# Minibinder variants against a Sporomusaceae Se/S carrier-like protein

The target is a putative Se/S carrier protein-like domain-containing protein from Sporomusaceae; the sequence may represent one domain of it. The site comprises a run of beta strands, the turn between them and a separate loop.

Target sequence: MTAGVKSSGTEHYDWLISFASVHQAIKAEKILVQAGIKVTAMPTPREIDISCGQCLLIAAGDEAAAFKLFAAGQVRWAKLYRRTLAQGPGGPVKIYERVSENTQL

Starting design, an 81-residue minibinder: GSIEIIRDSFKNEIELVLRDERGRALKFVRLKLEKPMSPRDLHEVVREVIEEHERRGERSYEALFMALLRRIIERYRQLLQ

The binder's first strand pairs with target P92 to R98 through backbone hydrogen bonds. Its sheet faces the loop carrying target E47, while its helices cover target I95, E97 and the G88 to G91 turn. All structures and binding changes here are computed, not measured experimentally. Each variant is built on and compared with the baseline, the best design so far.

## E44D

Binder E44, in helix 1, has no stable target contact. Checked in silico, E44D looks like a wash. The shorter aspartate also stays clear of the target, which probably explains the indifference.

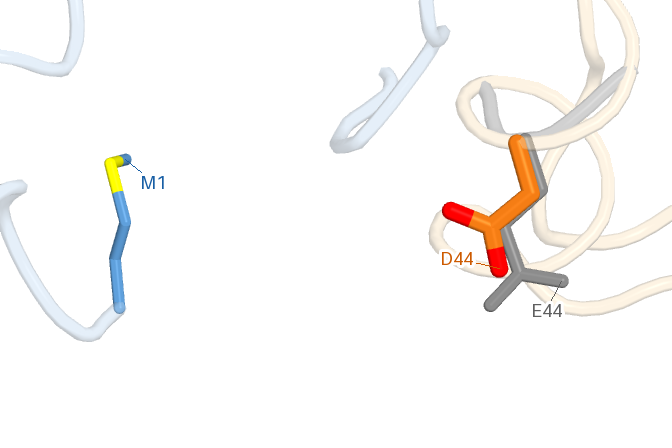
Binder E44D with target M1; close-ups show old side chains in gray, new ones in orange and target residues in blue. Dashes in these pictures mark polar contacts in a single prediction; the discussion ignores those that don't recur across predictions.

## E44D and L68A

E44D now accompanies a substitution at binder L68, a helix 2 residue that grazes target V93. Following E44D and L68A, the binder is predicted to bind more weakly. Neither new residue engages the target, and binder I5 loses contact with V93. Since E44D alone is neutral, L68A is the likely cause, perhaps by removing hydrophobic support behind the first strand.

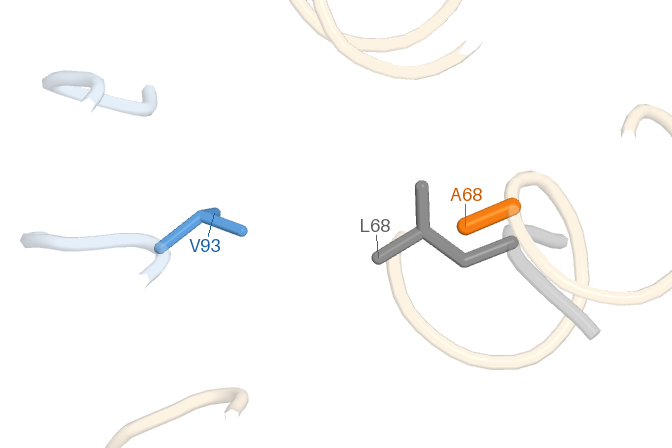
Binder L68A with target V93.

## E44M

Consider E44M, which makes the same noncontacting binder position nonpolar. Predicted affinity is neither raised nor lowered. Methionine finds no lasting partner either, suggesting that charge matters little here.

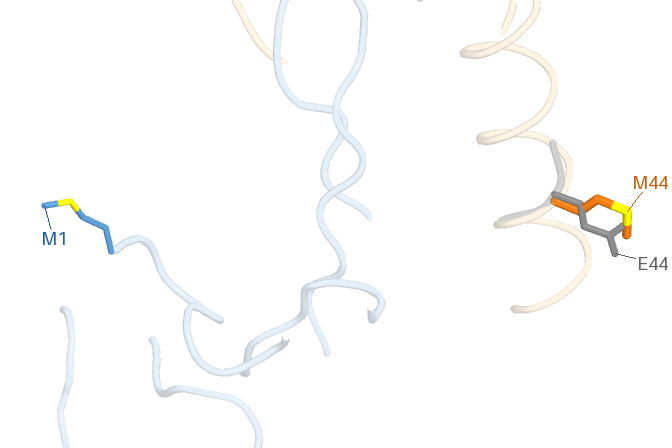
Binder E44M with target M1.

## Y61L

Binder Y61, in helix 2, rests against target G90 and G91. Introducing Y61L gives a predicted improvement in binding, and this becomes the baseline. Leucine keeps both glycine contacts, while binder S2 gains one with target P92. Glycines leave the backbone exposed, and a smaller aliphatic side chain may fit that surface better than a ring.

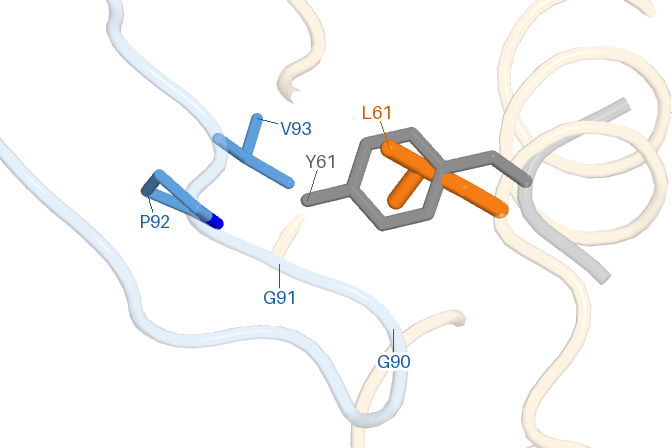
Binder Y61L with target G90, G91, P92 and V93.

## E4A and L61E

Binder E4 touches target Y96 near the like-charged target E47, and binder L61 covers the turn's glycines. In silico, E4A with L61E looks like a downgrade. A4 retains Y96, but E61 leaves the glycines and only brushes target P92. Binder I50 shifts from target G88 to Q87 and V93. A carboxylate may suit the turn poorly, though neither substitution is isolated.

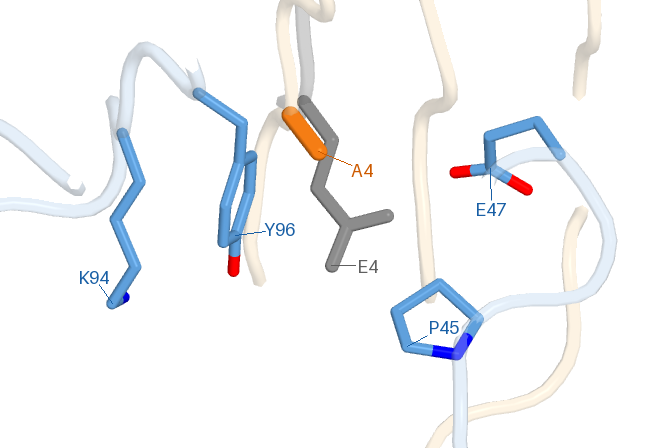
Binder E4A with target P45, E47, K94 and Y96.

## A25Y and L64Y

Binder loop residue A25 has no regular target partner, while L64 in helix 2 skims target G88, P89 and V93. Following A25Y and L64Y, modelled binding is far weaker. Y25 hydrogen-bonds to target E47 and Y64 presses against V93, but binder L61 loses target G91. The added bulk may disturb the fit more than the new contacts help.

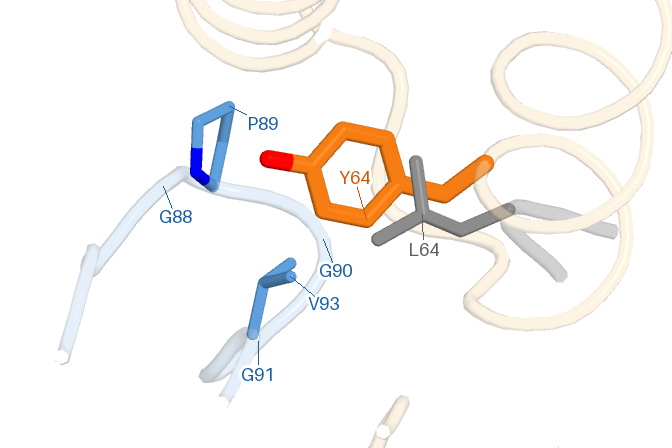
Binder L64Y with the target's G88 to G91 turn and V93.

## F10L and V17R

Consider F10L with V17R. Binder loop residue F10 lies against target R98 and V99, and binder V17, in strand 2, against target E47. Predicted affinity is sharply lowered. R17 forms a salt bridge with E47, yet L10 keeps only R98, and binder D8 loses its packing there. Either a crowded arginine or the missing aromatic ring could be responsible.

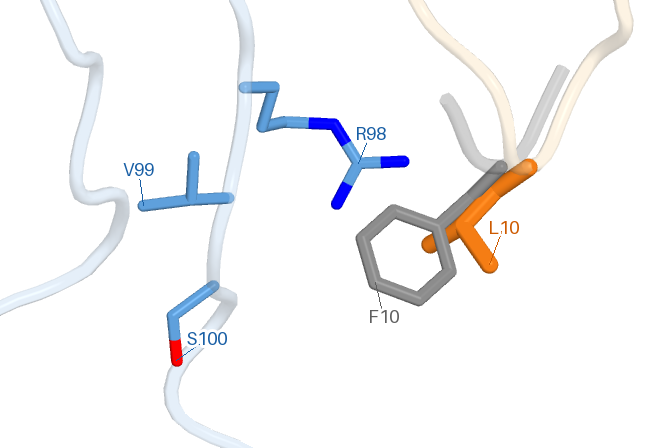
Binder F10L with target R98, V99 and S100.

## E4D and F28K

Binder E4 touches target Y96 and sits near target E47, which binder F28 contacts from strand 3. Introduce E4D with F28K and computed binding improves; both join Y61L in the baseline. D4 keeps Y96 without the close approach to E47. K28 forms a salt bridge with E47, and binder E15 also comes into contact with it. Less repulsion and added attraction plausibly both help, though their shares are unknown.

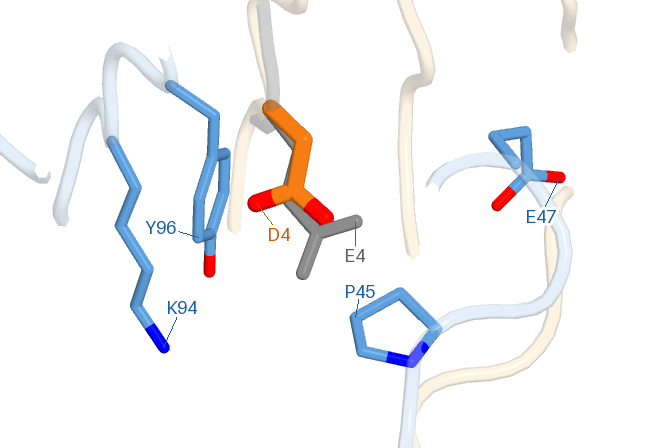
Binder E4D with target P45, E47, K94 and Y96.

## I5R and I6Y

In strand 1, binder I5 contacts target V93 and makes backbone hydrogen bonds with K94 and Y96; binder I6 meets target E47, I48 and Y96. Checked computationally, I5R with I6Y looks like a major downgrade. The binder cannot be placed reliably, so new contacts are unknown. Charge and bulk on opposite faces of the strand may disrupt the packing that supports its pairing.

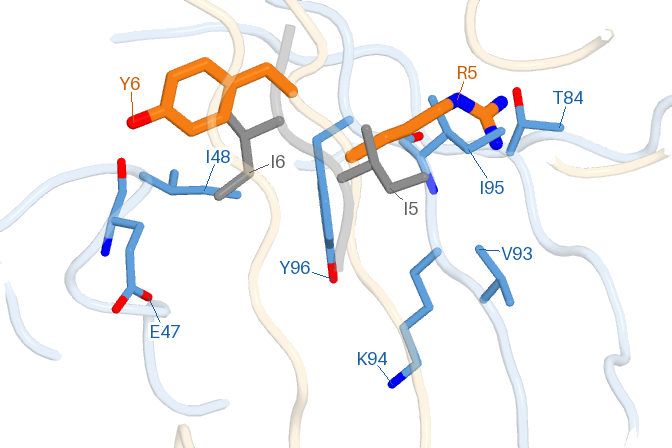
Binder I5R and I6Y laid onto the earlier design's pose, with target E47, I48, T84 and V93 to Y96.

## R47K and L64T

Binder R47, in helix 1, makes no sustained target contact, and binder L64 lightly meets target G88, P89 and V93. After R47K and L64T, the binder is expected to bind about as strongly as before. K47 remains unengaged and T64 just reaches P89. Position 64 apparently tolerates a small, neutral side chain.

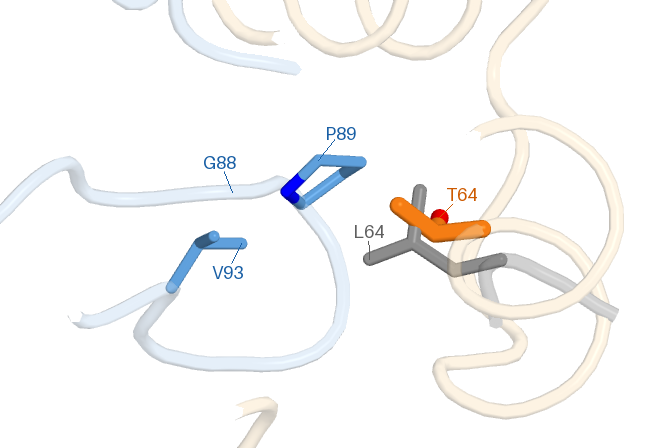
Binder L64T with target G88, P89 and V93.

## R19Q and R59Y

Consider R19Q with R59Y. Binder R19, in strand 2, forms a salt bridge with target E47, while binder loop residue R59 grazes target P89 and G90. Predicted affinity is lowered. Y59 settles against P89, but Q19 scarcely reaches E47, and binder D4 now lies close to that acid. The lost charge pairing is the likelier cause.

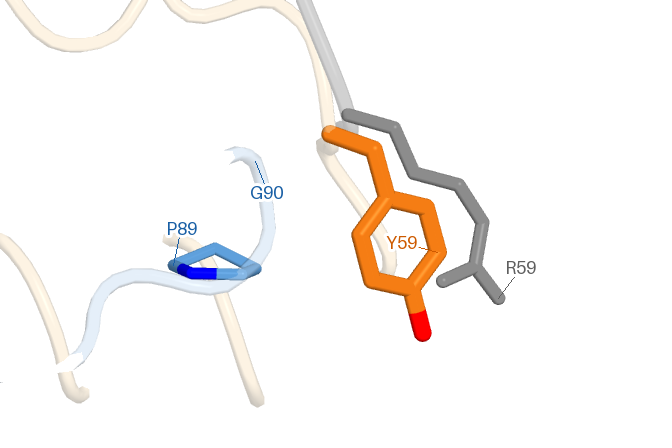
Binder R59Y with target P89 and G90.

## L42K and L64E

Binder L42, in helix 1, brushes target I95, and binder L64 borders the target turn and V93. Introducing L42K and L64E brings a large decline in predicted binding. K42 holds no target contact, while E64 meets target P89 and hydrogen-bonds to the G90 backbone. Binder H43 loses target T84 and I95, and binder I50 trades G88 for I95. Charges replacing these leucines probably unsettle the helices' hydrophobic packing.

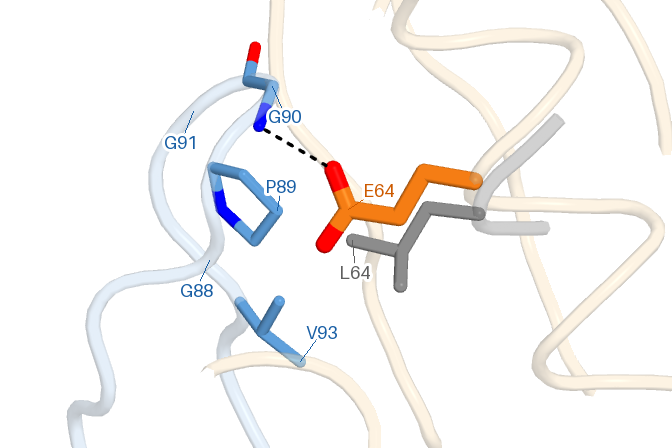
Binder L64E with the target's G88 to G91 turn and V93.

## R47P and L64P

Prolines replace binder R47, which lacks a target partner, and L64, beside the target turn. In silico, the pair looks like a downgrade. P47 stays unengaged and P64 contacts target P89, while binder I5 loses target V93 and binder E15 nears the like-charged target E47. Proline cannot donate a backbone hydrogen bond, so either helix may distort.

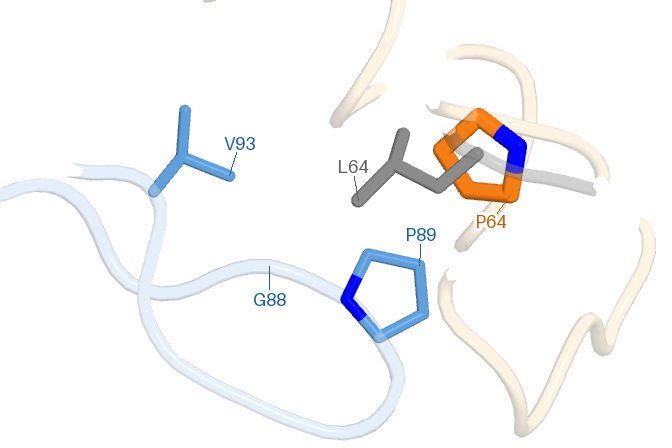
Binder L64P with target G88, P89 and V93.

## F10Y

Binder F10 leans on target R98 and V99. Following F10Y, modelled binding is about as strong as before. Tyrosine retains only R98, so the V99 contact seems dispensable. Its loss is therefore unlikely to explain the earlier drop with F10L and V17R.

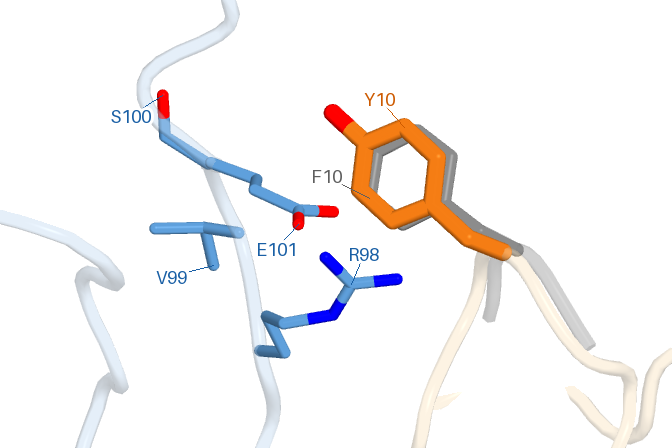
Binder F10Y with target R98, V99, S100 and E101.

## S2F and R47D

Consider S2F with R47D. Binder S2, in strand 1, touches target P92, whereas binder R47 has no stable contact. Predicted affinity is essentially unchanged. F2 reaches both P92 and target K94, but like charges approach: binder D47 and target E11, binder K11 and target K79, and binder E15 and target E47. Extra packing and repulsion may cancel, or both may be minor.

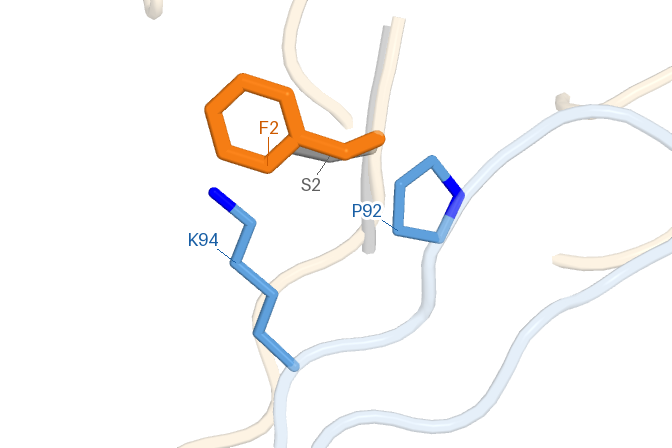
Binder S2F with target P92 and K94.

## D4F and S9H

Binder D4 contacts target Y96, and binder loop residue S9 hydrogen-bonds to target E97. Introduce D4F with S9H and computed binding declines. F4 spreads across target E47, K94 and Y96, while H9 only skims target R98. Binder I6 loses its packing with Y96, as do binder E15 and K28 with E47. The ring may be displacing useful neighbours, although S9H could contribute.

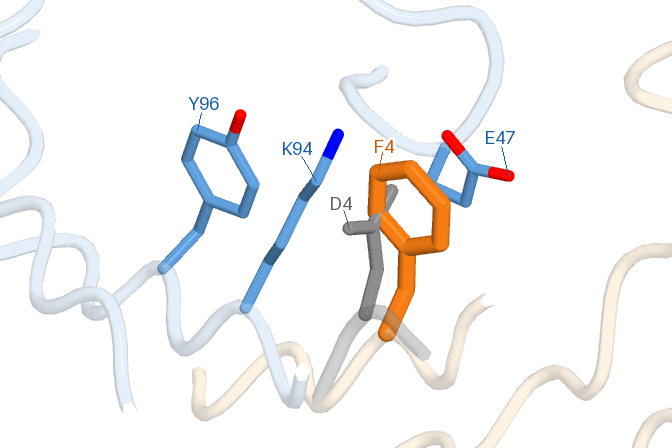
Binder D4F with target E47, K94 and Y96.

## S9P and P39R

Binder S9 hydrogen-bonds to target E97, which binder P39 touches from helix 1. Checked in silico, S9P with P39R looks like an upgrade, and both enter the baseline. P9 gives up the hydrogen bond and grazes target R98. R39 adds a salt bridge to E97, despite lying near target R82. That pairing may drive the gain, but proline could also help by stiffening the loop.

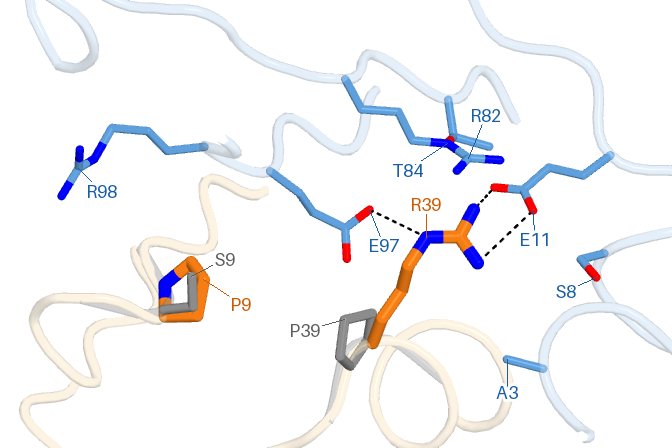
Binder P39R and S9P with target residues including E11, R82, E97 and R98.

## H43F and R59Y

Binder H43, in helix 1, contacts target T84 and I95 and hydrogen-bonds to E97; binder R59 brushes target P89 and G90. Following H43F and R59Y, predicted binding stays about the same. F43 keeps histidine's packing partners and adds target E11, while Y59 rests on P89. Broader packing may offset the lost hydrogen bond.

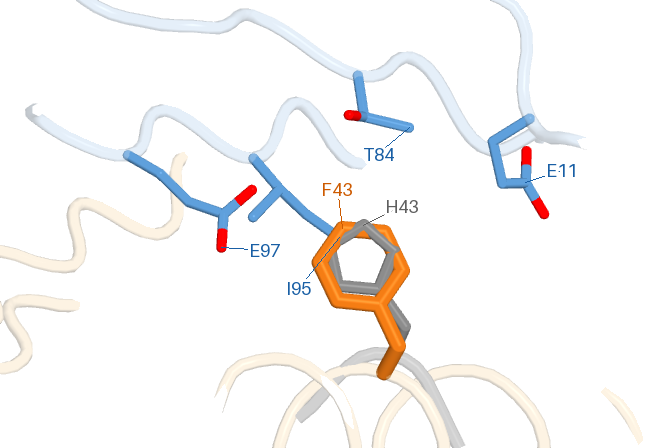
Binder H43F with target E11, T84, I95 and E97.

## R39K and E54D

Consider R39K with E54D, both in helix 1. Binder R39 pairs with target E97, and binder E54 lies against target P89. Modelled affinity is neither raised nor lowered. K39 still touches E97 near target R82 but forms its salt bridge with target E11, and D54 hardly reaches P89. Either acid seems an adequate partner for a positive charge at position 39.

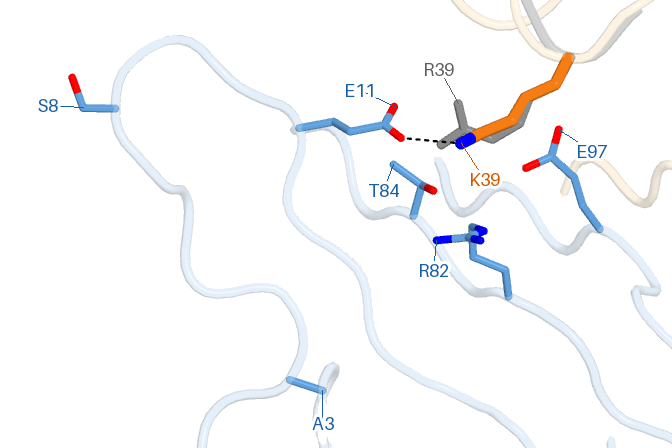
Binder R39K with target residues including E11, R82, T84 and E97.

## The resulting design

The best design of the series carries E4D, S9P, F28K, P39R and Y61L. Its predicted binding is far better than the starting design's, and its interface is modelled with confidence.

Final sequence: GSIDIIRDPFKNEIELVLRDERGRALKKVRLKLEKPMSRRDLHEVVREVIEEHERRGERSLEALFMALLRRIIERYRQLLQ

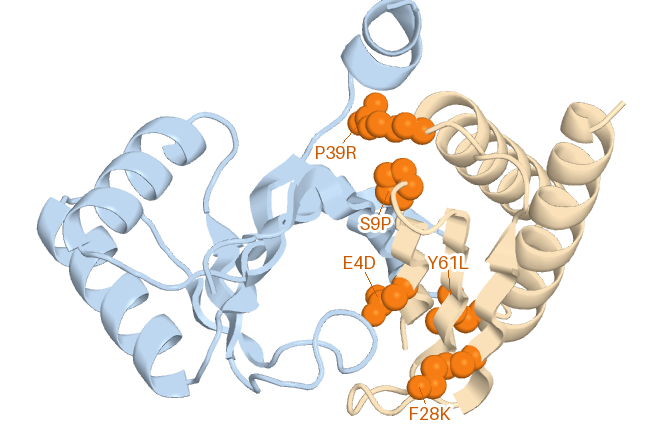
The whole final complex, with the target in pale blue, the binder in pale orange and side chains that differ from the start as orange spheres.

## What this target wants from a binder

The predictions favor an edge strand whose backbone, at binder I3, I5 and R7, pairs with target P92 to R98. Isoleucines at binder positions 3, 5 and 6 supply hydrophobic packing, while D8 and an aromatic residue at 10 meet target R98.

They also favor positive charge near the target's acids: binder R19 and K28 around target E47, with a short aspartate at position 4, and arginine or lysine at 39 near target E97 and E11. Along the helices, binder H43 and V46 cover target I95, I50 and E54 meet the target turn, and leucine is the preferred residue tried at 61. Binder positions 2, 44 and 47 appear more permissive.

The predictions disfavor charge or extra bulk at binder positions 5, 6, 17, 42, 61 and 64, a ring at 4, helical prolines, and loss of R19 or L68. Most of these cautions are inferred from paired substitutions. A new hydrogen bond or salt bridge seems most useful when the surrounding packing survives.